The target is a bacterial YdhG-like domain-containing protein. Its binding site combines an aromatic patch, an acidic loop and a stretch of basic residues.

Target sequence: MTSPAHQAIIDKIDPQKRQEIQQLHDLITSIVPDWEQWETKGIMGWGRYSYQGSSKACSGEWFHIGLSANKTGLSVYIIPSDENGMLPEQAKDKLGVASIGKSCIRTKSITKLNLPELEKLLKQAKSIIDS

Starting antibody Fv: VH: QVQLQHSGGGLEQPGGSLRISCAASGFPYSYGDSSWVRQAPGKGLQWVSTIRASGGSTHYADSVRGRFTVSRDTSKNMVYLQMNSLRVEDTALYYCVKDQPPHDFWGQGTLVTVSS VL: DIQMTQSPATLSVSPGETVTLSCRASQSIDSYLAWYRHKAGQAPMILVSGFLFRASGAPARFSGSGYGTEFTLTITSLQSEDFAVYYCLQDDGNRFTFGQGTKVEVK

Co-folded model of the target and the binder:
Amino acid sequence: MTSPAHQAIIDKIDPQKRQEIQQLHDLITSIVPDWEQWETKGIMGWGRYSYQGSSKACSGEWFHIGLSANKTGLSVYIIPSDENGMLPEQAKDKLGVASIGKSCIRTKSITKLNLPELEKLLKQAKSIIDS
Amino acid sequence: QVQLQHSGGGLEQPGGSLRISCAASGFPYSYGDSSWVRQAPGKGLQWVSTIRASGGSTHYADSVRGRFTVSRDTSKNMVYLQMNSLRVEDTALYYCVKDQPPHDFWGQGTLVTVSS
Amino acid sequence: DIQMTQSPATLSVSPGETVTLSCRASQSIDSYLAWYRHKAGQAPMILVSGFLFRASGAPARFSGSGYGTEFTLTITSLQSEDFAVYYCLQDDGNRFTFGQGTKVEVK
């Protein structure tokens, strides 16, 4: 199911990317159907957690999984970590043609991604949070 | 919530040793990379060292390599900086910094003074 | 190693003004460049994450942009707490590289 908040973002995405974004949205939602869908900073989020700084007014809420698009491509964010760190960077050489940060996977097109590996990471993220 | 509590610090003589530490609390911060950053009086921020969550590799600024050792105890959510062969120029406020998306999270710092 | 050069070194401005601070990398980097405000007696406060998103808790008047070697922080309508030192930070995963800082001071 696509929430109104996510649908509003999808409707504003460049039509040329919209089908690919919908495919990623469907994949993520199929893995975490019970996680809250919300939006922050123009990013479609699944799940919500709070954080608070100890000495600065640096606090807020963030998502466990995120999806966004811009002119140059698509971004998938996977925030949960295990004892070896954040999941995207651990799979750096396995995800196909993408720019891989610690928690972010960027690509120009989903046709360049190793989608089975991405699905594996998304399921790992679910397991970390739901356990 | 996420908290970074510094301990250690104080006054030491050149050539001496000191260990400073940082206790993290809260998920998922304890599994991210940890770094030490310092600021000497009247100077800018200077990176000191990093210990990676992935693989546990350690990295050091040239000015401290061979003298400082960063380590962690994941069971206690602690990060340590062992500072040996201290020099006057190591005098600084030392911050621990840990990854916590959407941004890094900083402790309040601990003062290390190296003086004869 | 990447070198980060900030300009200007010092900026004298009045409250309510809009300013743009610059950070240049010695070689092309992905958008892993964060911006911090550092006020004396406090820990540095992140303003813009390495993905160029404004950090949670950062006021809406801050925005970051850039790619490659050129990065900027824009502050609209300066407030009294914005008179401070600003640092750009490049995180390559293994090490941080800070710029030398830009001091924003009242005219």
């Amino acid at each position: 199911m696509t929430s109104p908040a996510h649908q509003a973002i999808i409707d504003k995405i460049d039509p040329q990317k919209r089908q690919e974004i919908q495919q990623l949205h469907d994949l993520i939602t199929s893995i975490v159907p019970d996680w809250e869908q919300w939006e922050t900073k123009g990013i479609m989020g699944w799940g919500r957690y709070s954080y608070q700084g100890s000495s600065k007014a640096c606090s807020g809420e963030w998502f466990h999984i995120g999806l966004s698009a811009n002119k140059t491509g698509l971004s998938v964010y996977i925030i949960p970590s295990d004892e070896n760190g954040m999941l995207p960077e651990q799979a750096k050489d396995k995800l196909g043609v993408a720019s891989i940060g610690k928690s972010c996977i960027r690509t120009k097109s989903i046709t360049k991604l190793n989608l089975p590996e991405l699905e594996k990471l998304l399921k790992q993220a679910k397991s970390i949070i739901d356990s | 919530q996420v908290q970074l509590q510094h301990s250690g610090g104080g006054l030491e003589q050149p050539g001496g040793s000191l260990r400073i530490s940082c206790a993290a609390s809260g998920f998922p911060y304890s599994y991210g990379d940890s770094s030490w950053v310092r600021q000497a009086p009247g100077k800018g921020l200077q990176w000191v060292s990093t210990i990676r969550a992935s693989g546990g590799s350690t990295h050091y600024a040239d000015s401290v390599r061979g003298r400082f050792t960063v380590s962690r105890d994941t069971s206690k959510n602690m990060v340590y900086l062992q500072m040996n062969s201290l020099r006057v120029e190591d005098t600084a406020l030392y911050y621990c910094v840990k990854d916590q998306p959407p941004h890094d999270f900083w402790g309040q710092g601990t003062l290390v003074t190296v003086s004869s | 190693d990447i070198q980060m050069t900030q300009s200007p070194a010092t900026l004298s401005v009045s409250p309510g003004e809009t300013v743009t601070l610059s950070c240049r990398a010695s070689q092309s980097i992905d958008s892993y460049l964060a911006w911090y405000r550092h006020k004396a007696g406090q820990a540095p406060m992140i303003l813009v994450s390495g993905f160029l998103f404004r950090a949670s808790g950062a006021p809406a008047r801050f925005s970051g942009s850039g790619y490659g070697t050129e990065f900027t922080l824009t502050i609209t309508s300066l407030q009294s707490e914005d008179f401070a030192v600003y640092y750009c930070l490049q995180d390559d995963g293994n090490r941080f590289t800070f710029g030398q800082g830009t001091k924003v001071e009242v005219k």

Binder residues carry H: or L: for the heavy or light chain, target residues have no prefix, and numbering is sequential along each chain. All structures and changes in binding are computed predictions, unconfirmed by measurement.

At the start, H:Asp33, H:Asp99 and L:Asp91 form salt bridges with the target's Lys102, and H:Arg52 pairs with Glu89. Each candidate is made from the best design so far, called the parent.

## Candidate 1

H:Pro102 rests against Tyr51 and Trp62, and L:Phe53 against Ile43 and Tyr77. May I ask whether H:P102L/L:F53Q is bad news for binding?

Prediction: Yes, very bad news, and the parent stays.

No reliable complex emerges, so the new contacts are unknown. Losing a rigid proline or a hydrophobic ring may spoil the fit to this aromatic surface, but neither replacement is tested alone.

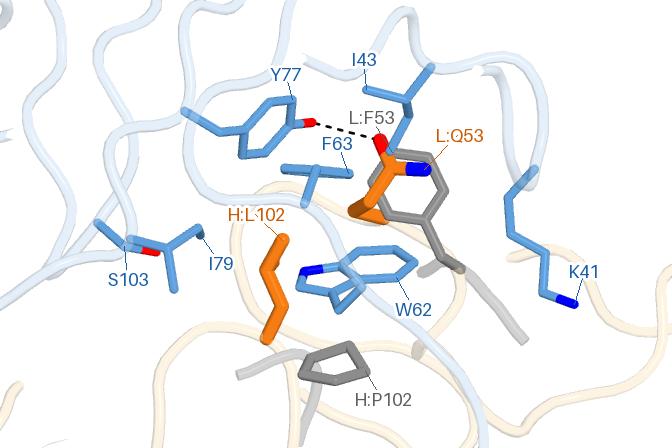
H:P102L/L:F53Q near Ile43, Trp62 and Tyr77, with old side chains gray, new ones orange and target residues blue. Dashes in these pictures mark polar contacts in a single prediction; the text goes by what most predictions agree on, which may be fewer bonds.

## Candidate 2

H:Ser54 shares a backbone hydrogen bond with Asn84, while H:Phe105 has no lasting target contact. What would you expect H:S54G/H:F105M to do to binding?

Prediction: Probably strengthen it. This becomes the parent.

H:Gly54 only brushes Glu83, Asn84 and Gly85, and H:Met105 grazes Gly53 and Cys58. Such light contacts explain little. Glycine may let its loop relax, though either replacement could be responsible.

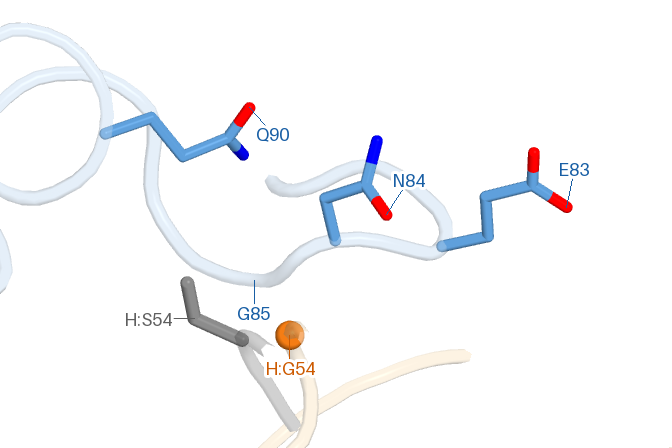
H:S54G beside Glu83, Asn84 and Gly85.

## Candidate 3

H:Gly54 skims the Asn84 loop, and L:Phe51 lies against Tyr77, Cys104 and Arg106. Does H:G54S/L:F51G weaken or strengthen binding?

Prediction: It weakens binding, so the parent is kept.

Serine restores the backbone bond to Asn84, but L:Gly51 makes no steady contact. Removing the ring plausibly leaves a gap, although the serine may share the blame.

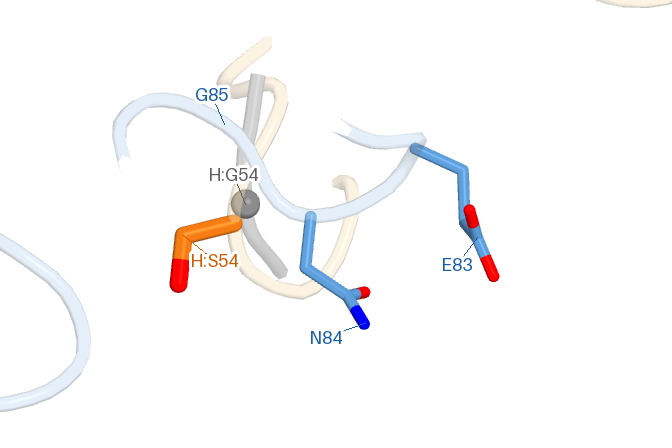
H:G54S beside Glu83, Asn84 and Gly85.

## Candidate 4

L:Asp30 lightly touches Ser99, as L:Gly93 does Lys102. Is L:D30L/L:G93D an upgrade over the parent?

Prediction: No, it's a downgrade, and it is dropped.

Neither new residue holds on to the target, and L:Gly57 loses a backbone bond with Ala57. Leucine's side chain cannot hydrogen-bond to Ser99, and another aspartate may be unwelcome among the acids around Lys102.

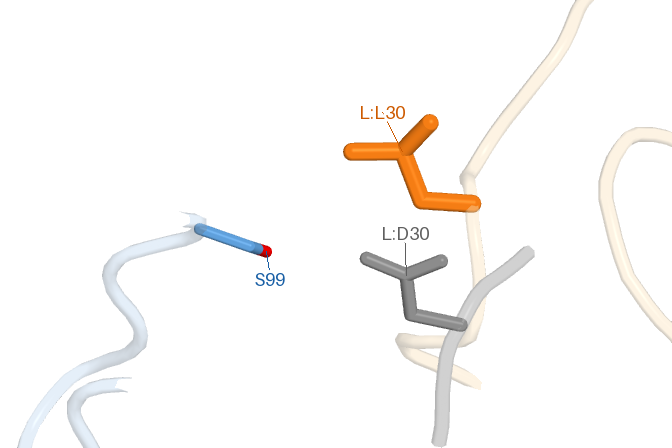
L:D30L next to Ser99.

## Candidate 5

L:Ser31 has no regular partner on the target. Would you say L:S31D is bad news for binding?

Prediction: No, it's good news, and this becomes the parent.

L:Asp31 forms a salt bridge with Arg106, and neighboring L:Tyr32 gains a hydrogen bond to the Gly101 backbone. This lone replacement probably helps by giving an idle position a charge that complements the arginine.

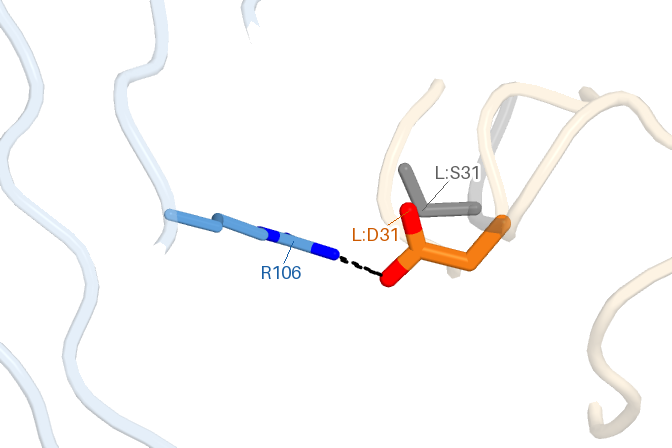
L:S31D next to Arg106.

## Candidate 6

H:Asp33 and L:Asp91 pair with Lys102, the former also lying near negatively charged Glu89. H:Pro102 sits against Tyr51 and Trp62. What, if anything, should H:D33R/H:P102F/L:D91Y do to binding?

Prediction: Probably weaken it greatly. The parent stays.

The binder can no longer be placed with confidence. Likely reasons are that Lys102 loses acidic partners and faces an arginine, or that phenylalanine is too bulky for the proline's niche.

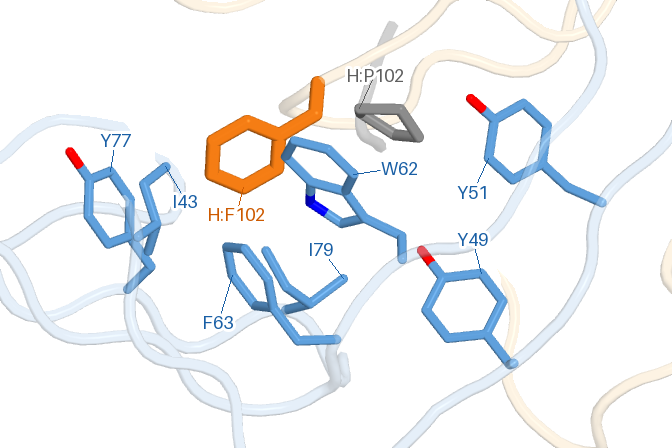
H:P102F among Tyr49, Tyr51, Trp62 and Tyr77.

## Candidate 7

H:Tyr31 lies along Ser81, Asp82 and Glu83, its backbone bonded to Ser81. L:Asp30 hydrogen-bonds to Ser99, and the backbone of L:Arg54 to Lys41, despite their shared positive charge. Does H:Y31R/L:D30S/L:R54M weaken or strengthen binding?

Prediction: It weakens binding and is set aside.

H:Arg31 keeps only Glu83, and both new light-chain residues disengage. The lost packing and hydrogen bonds seem to outweigh any benefit from better-matched charges.

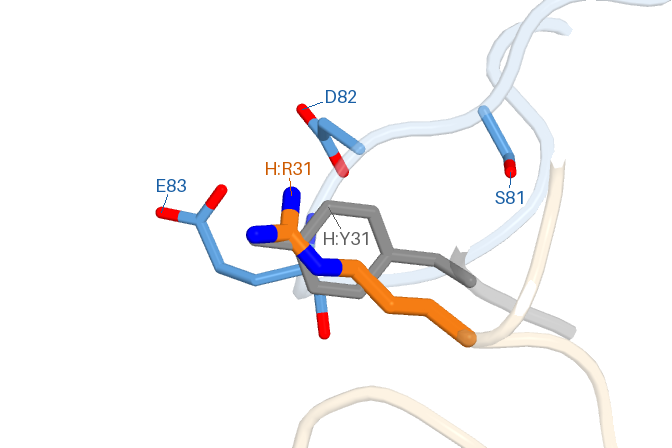
H:Y31R alongside Ser81, Asp82 and Glu83.

## Candidate 8

H:Asp99 forms a salt bridge with Lys102, H:Met105 now rests on Tyr51, and L:Leu33 has no steady target contact. Is H:D99T/H:M105F/L:L33P an upgrade?

Prediction: Yes, a large upgrade, and all three replacements enter the parent.

H:Thr99 just grazes Met86 and Lys102, the restored H:Phe105 sits on Tyr51, and L:Pro33 remains out of contact. H:Pro101 trades Tyr49 and Ile79 for Lys102, and H:Asp33 is no longer close to Glu89. Thinning the acidic cluster, pairing aromatic rings or stiffening a light-chain loop could each help, and this candidate cannot separate them.

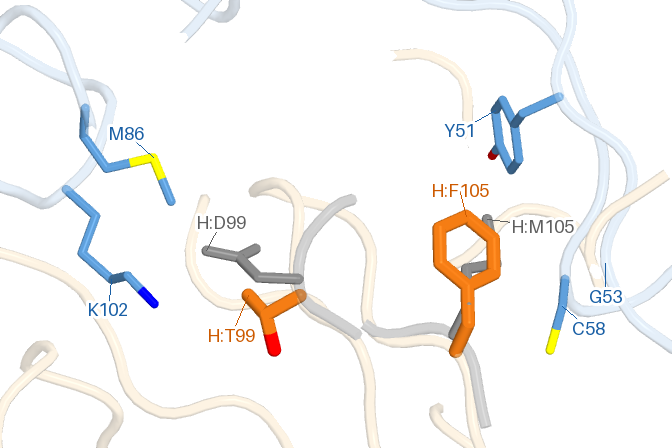
H:D99T/H:M105F with Tyr51, Met86 and Lys102.

## Candidate 9

H:Gly54 still makes only glancing contact with Glu83, Asn84 and Gly85. May I ask whether H:G54I is bad news for binding?

Prediction: Yes, it's bad news, so glycine stays.

Isoleucine presses against Asn84, while H:Gln1 loses its hydrogen bond to Gly53. Closer contact need not help: a branched side chain may strain a turn that glycine adopts easily.

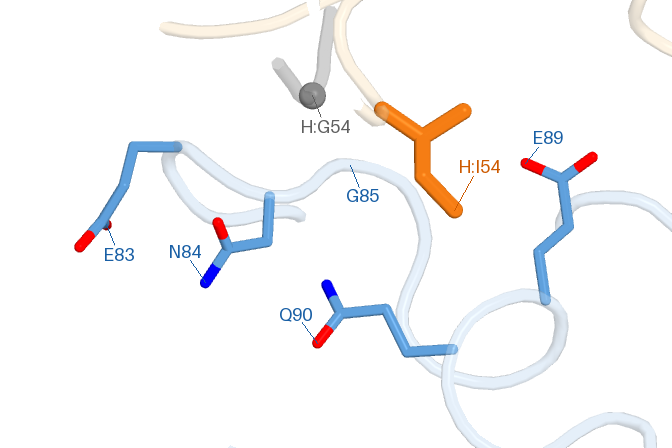
H:G54I near Glu83, Asn84, Gly85 and Glu89.

## Candidate 10

H:Tyr31 covers Ser81 through Glu83, H:Thr99 brushes Met86 and Lys102, and L:Asp30 bonds to Ser99. What would you expect of H:Y31H/H:T99E/L:D30N?

Prediction: Probably much weaker binding. The parent is kept.

Histidine preserves the tyrosine's contacts, and asparagine only skims Ser99. Glutamate meets Met86 and forms a salt bridge with Lys102, but H:Pro101 leaves that lysine and H:His103 loses its hydrogen bond to Tyr49. This rearrangement of the CDR-H3 loop may be the main cost.

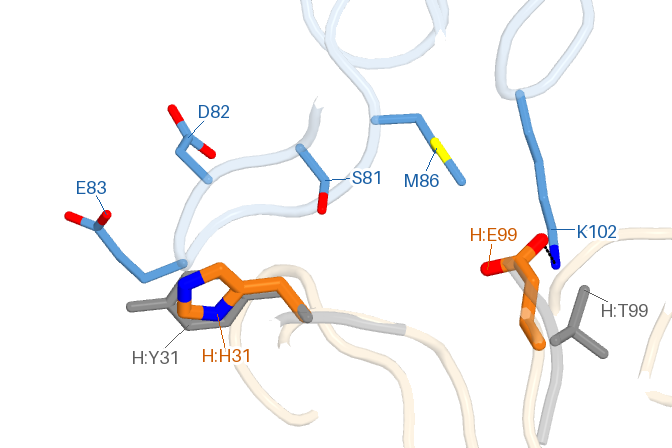
H:Y31H/H:T99E with Ser81, Asp82, Glu83, Met86 and Lys102.

## Candidate 11

H:Gly54 sits at the edge of the Asn84 loop, and L:Gly50 just reaches Arg106. Does H:G54E/L:G50P weaken or strengthen binding?

Prediction: It weakens binding, and both glycines stay.

H:Glu54 leans on Asn84, L:Pro50 has no lasting contact, and adjacent L:Phe51 loses Ile79. Glutamate may be a poor neighbor for an acidic loop, or proline may distort the backbone that positions L:Phe51.

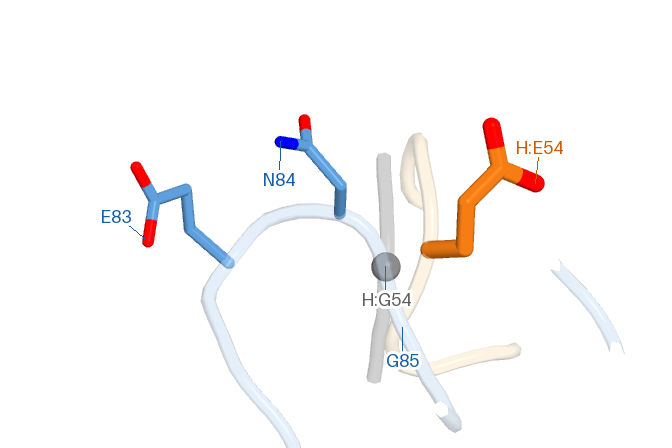
H:G54E beside Glu83, Asn84 and Gly85.

## Candidate 12

H:Tyr31 lies along the acidic loop, H:Gly54 grazes it, and L:Asp31 pairs with Arg106. Is H:Y31H/H:G54S/L:D31S an upgrade over the parent?

Prediction: No, it's a downgrade and goes no further.

Histidine again keeps the loop contacts, and H:Ser54 bonds to the Asn84 backbone. However, L:Ser31 hardly reaches Arg106, and L:Tyr32 also loses its hold on that arginine. The missing salt bridge is a likely contributor, since this undoes candidate 5.

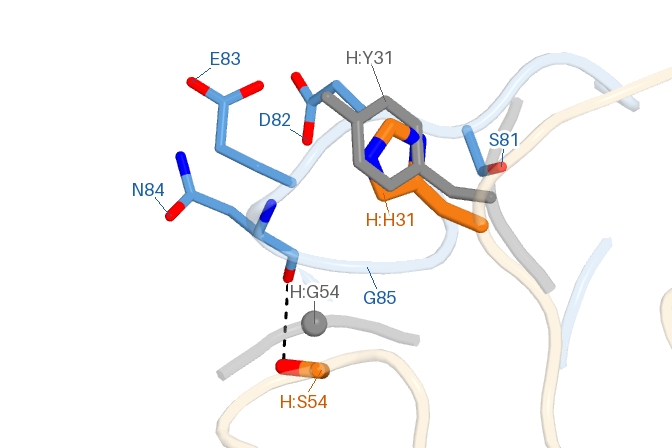
H:Y31H/H:G54S along the loop from Ser81 to Gly85.

## Candidate 13

L:Asp30 makes a hydrogen bond to Ser99. Do you suppose L:D30N alone is bad news for binding?

Prediction: No, neither good nor bad. The parent stays.

Asparagine keeps that bond, touches Ile100, and adds hydrogen bonds with Ile100 and Arg106, to no evident benefit. The position appears to need polar contact more than negative charge.

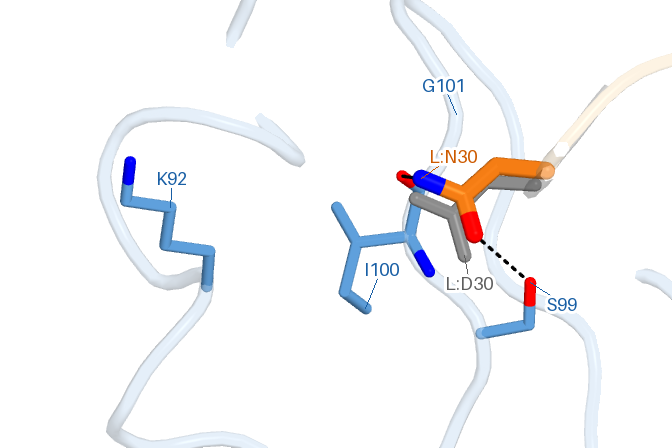
L:D30N near Ser99, Ile100 and Gly101.

## Candidate 14

H:Thr99 makes only faint contact with Met86 and Lys102. What would you expect H:T99E alone to do to binding?

Prediction: Probably weaken it greatly, so threonine stays.

Glutamate lies against both residues and forms a salt bridge with Lys102. As in candidate 10, H:Pro101 leaves Lys102 and H:His103 loses its bond to Tyr49, so this replacement could account for that result too. Lys102 already pairs with H:Asp33 and L:Asp91, and a further acid may cost more in repulsion and lost hydration than its bridge repays.

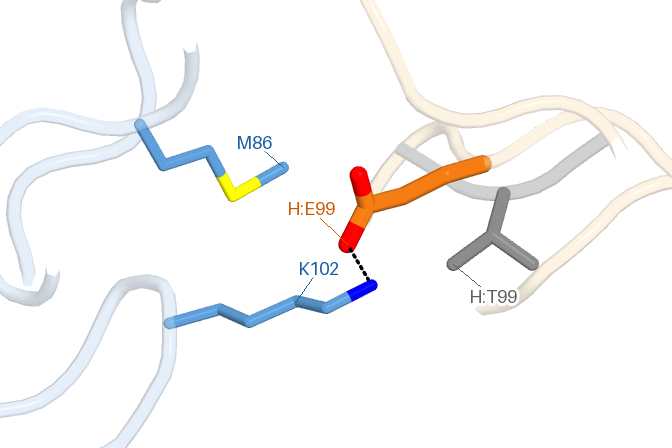
H:T99E beside Met86 and Lys102.

## What the target wants

The best design is candidate 8, which differs from the start by H:S54G/H:D99T/L:S31D/L:L33P. It is predicted to bind far better than the start, with a confidently modelled interface.

Final sequence: VH: QVQLQHSGGGLEQPGGSLRISCAASGFPYSYGDSSWVRQAPGKGLQWVSTIRAGGGSTHYADSVRGRFTVSRDTSKNMVYLQMNSLRVEDTALYYCVKTQPPHDFWGQGTLVTVSS VL: DIQMTQSPATLSVSPGETVTLSCRASQSIDDYPAWYRHKAGQAPMILVSGFLFRASGAPARFSGSGYGTEFTLTITSLQSEDFAVYYCLQDDGNRFTFGQGTKVEVK

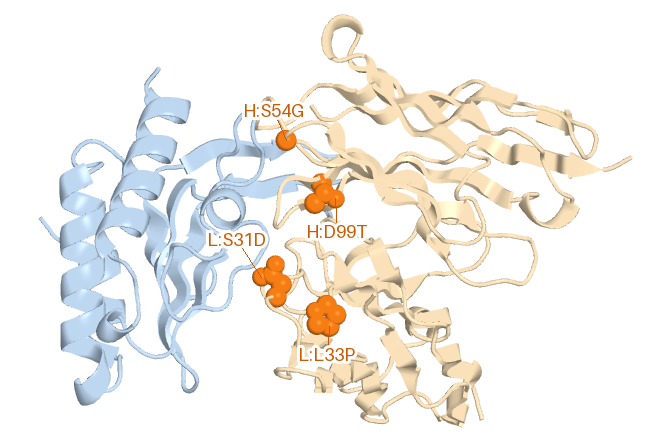
The final complex, with the target pale blue, the binder pale orange and side chains that differ from the start as orange spheres.

On the basic stretch, the predictions favor selectively placed acids: L:Asp31 for Arg106, and H:Asp33 and L:Asp91 for Lys102, with small, neutral H:Thr99 alongside. Nearby, H:Arg52 complements Glu89, and either aspartate or asparagine at L:30 serves Ser99.

On the hydrophobic surface, the favored designs keep their rings. H:Pro102, H:His103 and H:Phe105 cover the Tyr51 and Trp62 patch, H:Tyr29 meets Tyr49 and His64, L:Phe51 rests on Tyr77 and Ile79, and L:Phe53 on Ile43. At the acidic loop they keep H:Tyr31 for packing and glycine at H:54. Most of these positions are not tested singly, so their individual roles are inferred.

The predictions disfavor glutamate at H:99, bulk at H:54, and combinations that replace H:Pro102 or remove the contacting light-chain phenylalanines. They favor a salt bridge to an unpaired target charge over one more acid crowded around Lys102.